# Editing a minibinder against an ArsR-type protein

The target is a bacterial HTH arsR-type domain-containing protein.

Target sequence: MRLREDVKRMKALTDENRLAIMLALQHGEKCGCDLLEELNISQPTLSHHMKILANSGLVDYYKEGRWIYYSISAKGVQAFRDMIAFYARCDCETNGNIACGRENK

Starting binder sequence: SEAERRQKIRNLIRAMKFVKNLAQIMLQVVERRGGSEEDKQLAREIREFIRKFREIIRRLDERLQ

Every structure and binding outcome here comes from computational prediction rather than measurement.

## R32->K/F53->L

Q: True or false: R32->K/F53->L would cost the starting binder some predicted binding.

A: True, predicted binding falls. Binder R32 has no consistent partner, while F53, on helix 2, rests against target T14, D15 and L19. Leucine may cover that patch less well, but the candidate cannot be placed reliably, and either edit could be responsible.

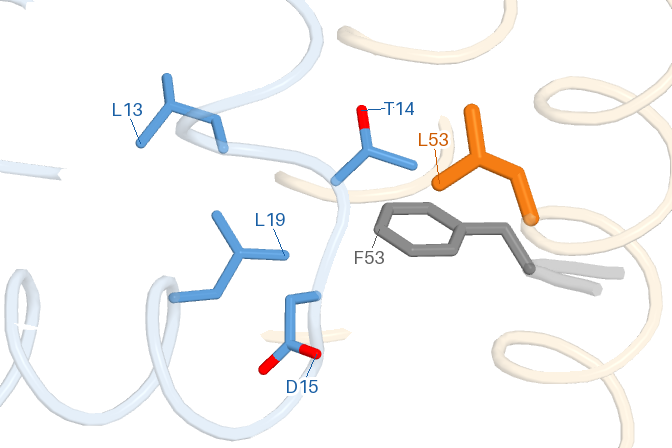
F53->L, with the old side chain in gray, the new one in orange, and target L13, T14, D15 and L19 in blue. Dashes in these pictures mark polar contacts in a single prediction; the description keeps to bonds found in a majority of the models.

## F53->V

Q: Would F53->V alone bind any differently in the model from the current lead, still the starting design?

A: Yes, it is predicted to bind more weakly. No dependable pose emerges, but valine is probably too short to replace the ring against target T14, D15 and L19.

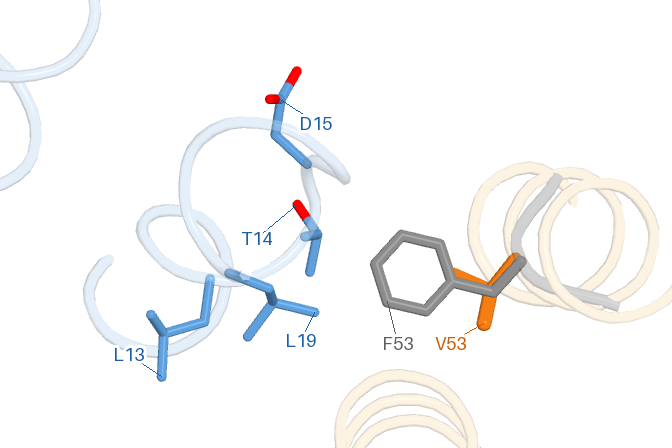
F53->V laid onto the earlier design's pose, beside target L13, T14, D15 and L19.

## R32->W/R33->S

Q: What would you expect from R32->W/R33->S?

A: Expect much weaker binding. Binder R33, late in helix 1, leans on target L3. Serine may lose that contact, and tryptophan may fit poorly next door, but the pose is uncertain and the effects cannot be separated.

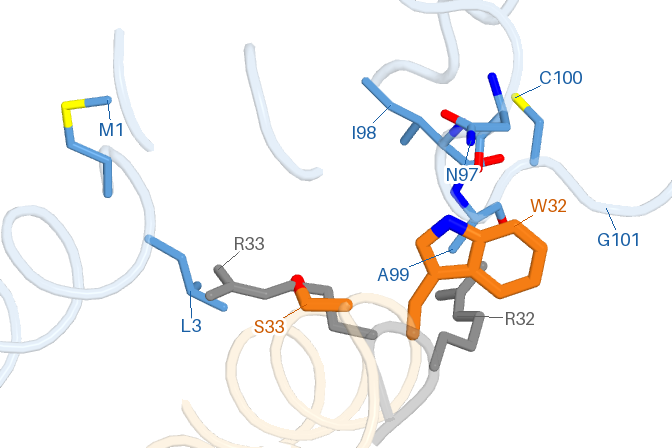
R32->W/R33->S laid onto the earlier design's pose, with target M1, L3 and N97 through G101.

## A15->W

Q: True or false: A15->W would reduce predicted binding.

A: True, and by a large margin. Binder A15, on helix 1, just grazes target L19 and L23. There may be no room for tryptophan, though without a trustworthy pose this remains an inference.

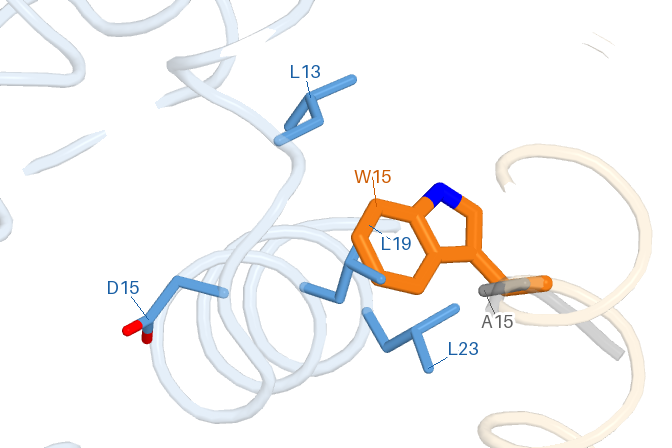
A15->W laid onto the earlier design's pose, near target L13, D15, L19 and L23.

## R32->F

Q: Would R32->F change the modelled binding?

A: Yes, modelled binding weakens. Binder R32 makes no lasting target contact and the candidate has no reliable placement, so contacts do not explain the loss.

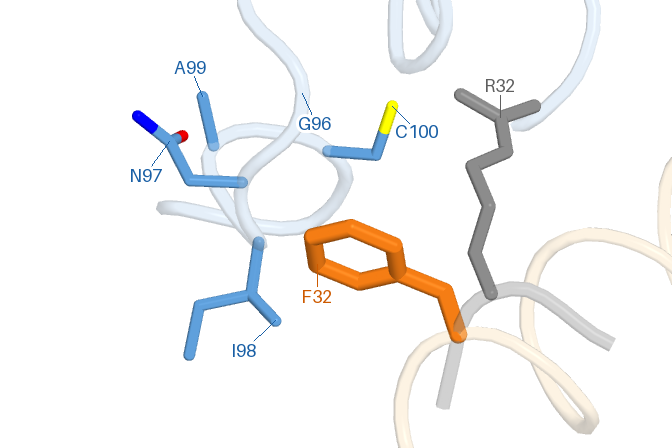
R32->F with target G96, N97, I98, A99 and C100.

## M16->A

Q: What would you expect if M16->A were applied?

A: Expect much stronger binding. Binder M16, on helix 1, presses against target L19, which alanine only brushes. The binder shifts: its L12 gains target A20, its V19 trades target L19 for M10, and its L22 reaches target Y87. Meanwhile, binder A23 and M26 draw back from target M10 and M83, respectively. Removing the long methionine plausibly lets the helix settle into a better overall fit. This candidate becomes the current lead.

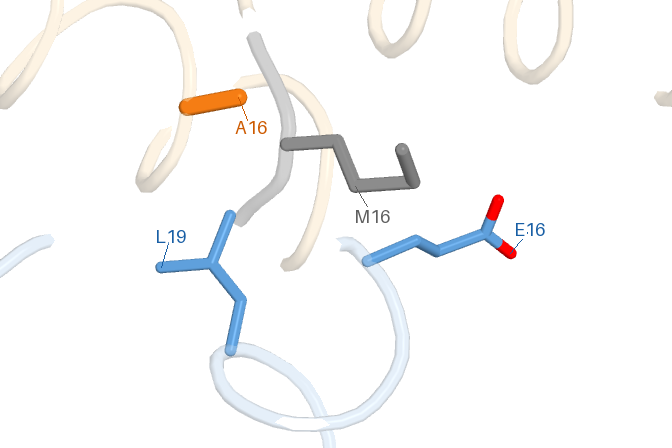
M16->A beside target E16 and L19.

## M26->Y

Q: True or false: M26->Y would cost the current lead some computed binding.

A: True, computed binding drops. Binder M26, on helix 1, lies among target D6, V7, M10 and Y87. Tyrosine hydrogen-bonds to D6 and keeps M10, but exchanges V7 and Y87 for L3 and F86. The pose moves, and binder V29 and V30 lose target Y87 and L3, respectively. A flexible chain seems to suit this site better than a rigid ring, even one offering a hydrogen bond.

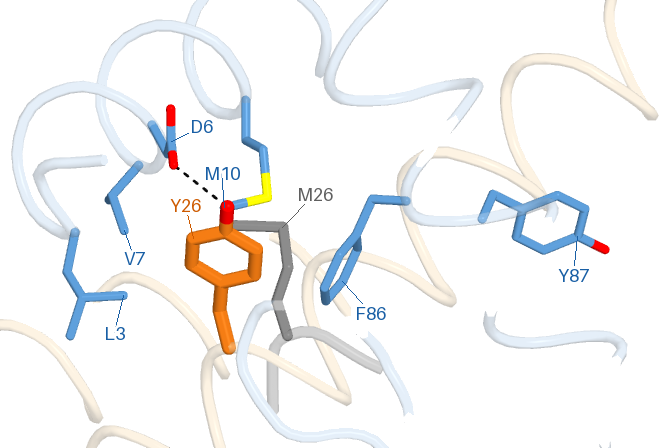
M26->Y among target L3, D6, V7, M10, F86 and Y87.

## E38->Y

Q: Would E38->Y make any difference to predicted binding?

A: Yes, predicted binding is weaker. Binder E38, on helix 2, forms a salt bridge with target R4. Uncharged tyrosine meets target M1 instead, and binder I56 loses target E16. The new contact apparently does not repay those losses.

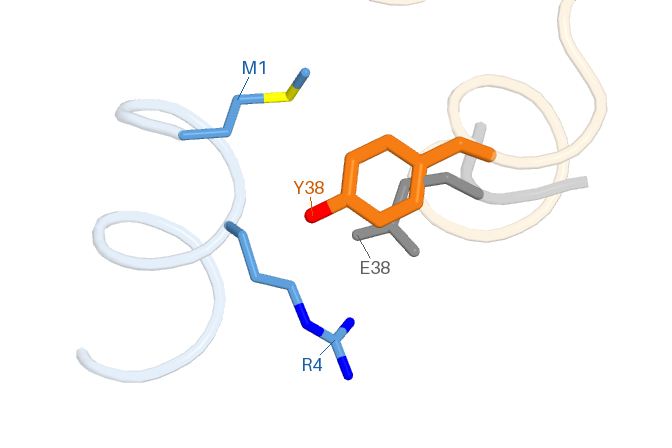
E38->Y with target M1 and R4.

## F18->Y

Q: What would you expect from F18->Y?

A: Expect roughly unchanged binding. Binder F18, on helix 1, contacts target I84, N104 and K105, whereas tyrosine merely skims I84. Binder R32 gains target T94, while binder M26 loses target M10. These changes may offset one another, and the edit is not kept.

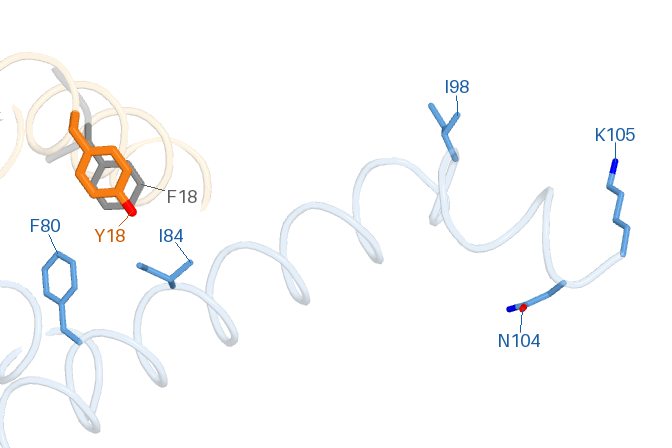
F18->Y near target F80, I84, I98, N104 and K105.

## N11->I/F18->E

Q: True or false: N11->I/F18->E would lower modelled binding.

A: True, modelled binding falls sharply. On helix 1, binder N11 lightly touches target L23, and F18 covers target I84. A charge beside that nonpolar residue is a plausible penalty, but the pose is unresolved and N11->I may contribute too.

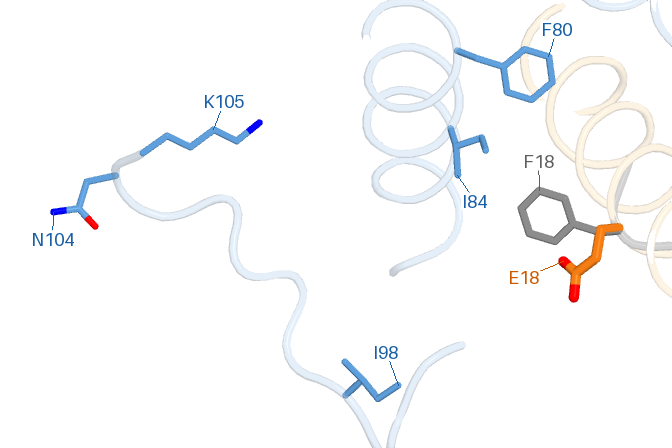
F18->E near target F80, I84, I98, N104 and K105.

## K20->E

Q: Would K20->E bind any differently from the current lead in the model?

A: No, predicted binding is essentially the same. Neither side chain at this helix 1 position engages the target consistently, which probably explains why reversing the charge matters so little. The current lead stays.

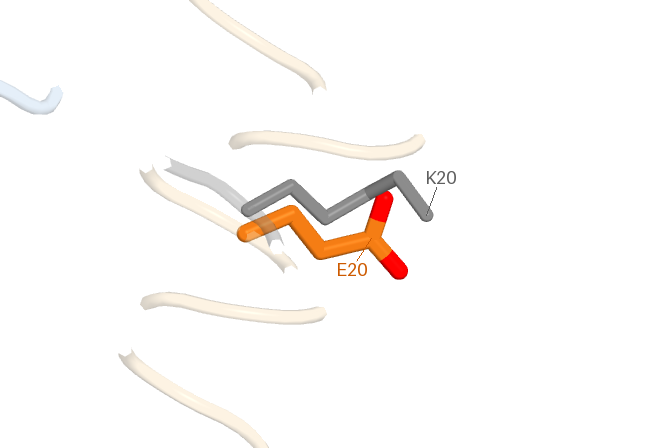
K20->E, with no target residue close enough to be drawn.

## L12->I/A23->Y

Q: What would you expect if helix 1 received L12->I/A23->Y?

A: Expect about the same binding. At binder position 12, isoleucine keeps target A20 and L23 but loses L19. At 23, tyrosine firms up alanine's faint contact with target M10 and hydrogen-bonds to T14. Among other changes, binder A15 and F53 pick up target L19, while binder F49 loses target V7 and M10. Gains and losses appear to balance, and neither edit is kept.

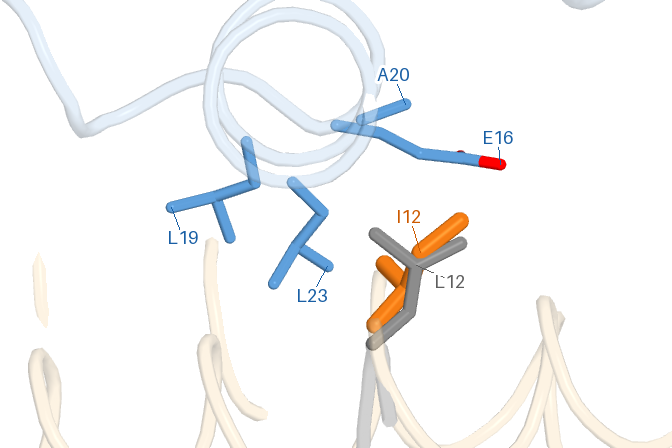
L12->I beside target E16, L19, A20 and L23.

## F49->I

Q: True or false: F49->I would sacrifice some predicted binding.

A: False; predicted binding improves. Binder F49, on helix 2, meets target V7, M10, K11 and T14, and isoleucine retains all but V7. Binder E45 moves from target V7 to a salt bridge with K11, although binder I56 loses target E16. The smaller nonpolar side chain may leave room for that charge pair. This candidate, which also carries M16->A, becomes the current lead.

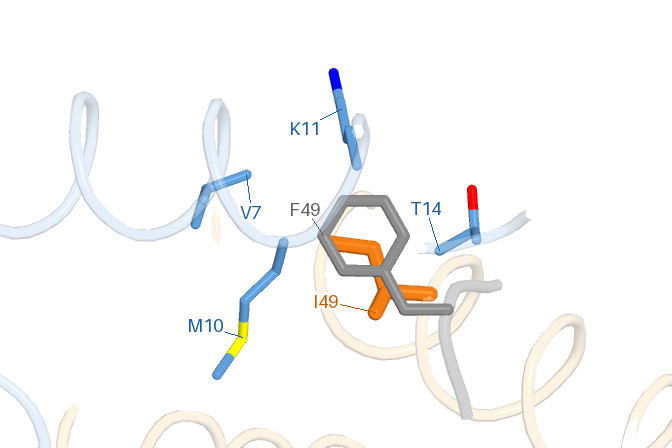
F49->I with target V7, M10, K11 and T14.

## Q28->R

Q: Would Q28->R alter computed binding?

A: No, computed binding is about the same. Binder Q28, on helix 1, has no regular partner, while arginine forms a salt bridge with target D91. Such pairs can add little when water competes for both charges, which may be the case here. The edit is not kept.

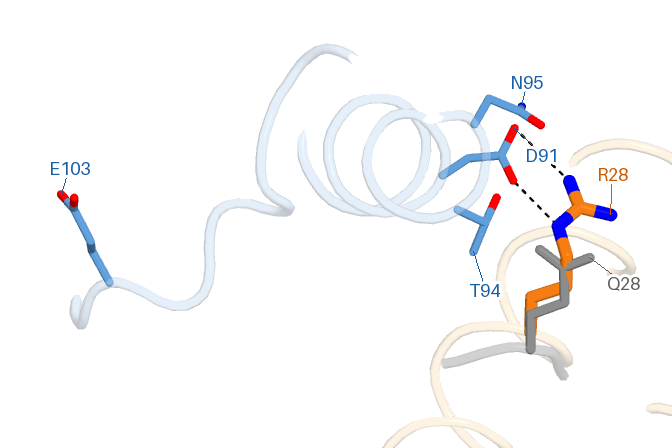
Q28->R near target D91, T94, N95 and E103.

## V19->G/L42->A

Q: What would you expect from V19->G/L42->A?

A: Expect stronger binding, probably. On binder helix 1, V19 sits against target M10, which glycine hardly reaches. On helix 2, alanine keeps L42's contact with target L3 but gives up R4. Binder E45 gains target V7 and binder F53 gains target M10, while binder L22 loses target M83 and binder E38 loses its salt bridge to target R4. Less bulk may let neighbouring side chains fit better, though neither edit can be credited alone. Both enter the current lead.

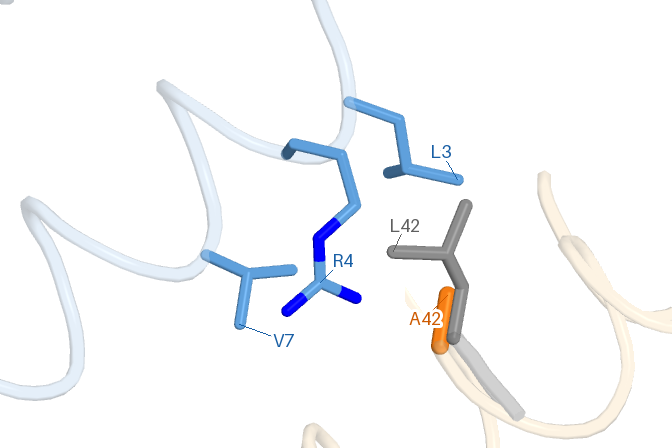
L42->A beside target L3, R4 and V7.

## E37->P

Q: True or false: E37->P would cost some predicted binding.

A: False; predicted binding is retained. Neither residue holds a contact with the target. Proline often disrupts helices, but binder position 37 is near the start of helix 2, where it is likely easier to accommodate. The current lead stays.

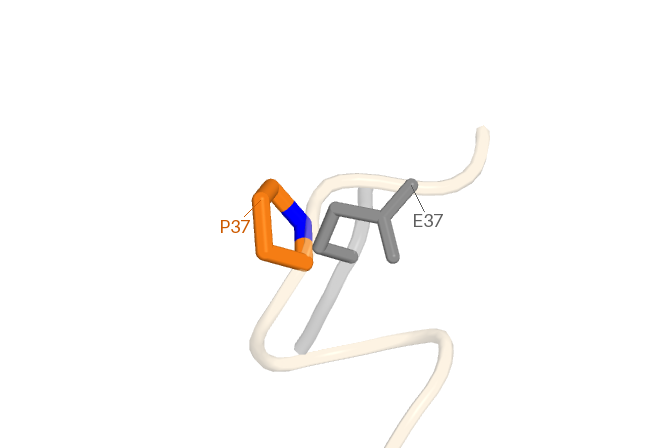
E37->P, with no target residue near enough to be drawn.

## M16->A/V19->G/L42->A/F49->I

The best design overall carries these four edits. Its interface is modelled with confidence, and its predicted binding is far better than that of the start.

Final sequence: SEAERRQKIRNLIRAAKFGKNLAQIMLQVVERRGGSEEDKQAAREIREIIRKFREIIRRLDERLQ

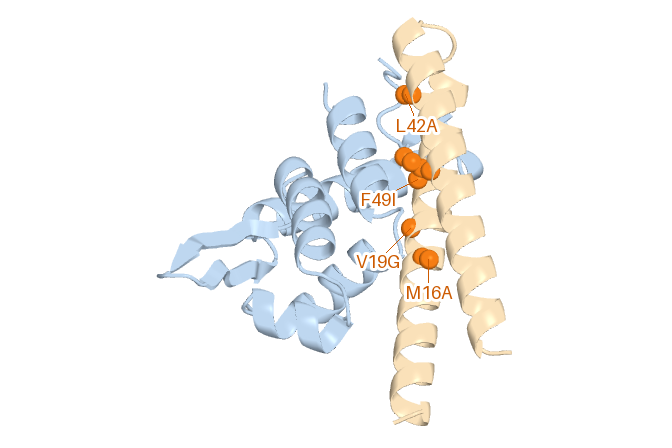
The whole final complex, with the target in pale blue, the binder in pale orange and side chains that differ from the start as orange spheres.

## What this target wants from a binder

The predictions favor a mostly nonpolar face spread over two helices. On helix 1, binder L12 meets target L19, A20 and L23; binder F18 and L22 cover target F80, I84 and M10; and binder I25, M26 and V29 gather around target Y87. On helix 2, binder I46, I49, F53 and I56 follow the target from V7 to L19. Binder E45 and R63 add salt bridges to target K11 and E16, respectively.

Side-chain size matters within that face. The predictions favor alanine at binder positions 15 and 16, small residues at 19 and 42 taken together, flexible methionine at 26, isoleucine over phenylalanine at 49, and aromatic rings at 53 and probably 18.

They disfavor tryptophan at 15, tyrosine at 26 or 38, phenylalanine at 32 and valine at 53, as well as the pairs R32->K/F53->L, R32->W/R33->S and N11->I/F18->E. An added hydrogen bond or salt bridge does not guarantee a benefit: every predicted gain here comes with smaller side chains and a rearrangement of the contacts around them.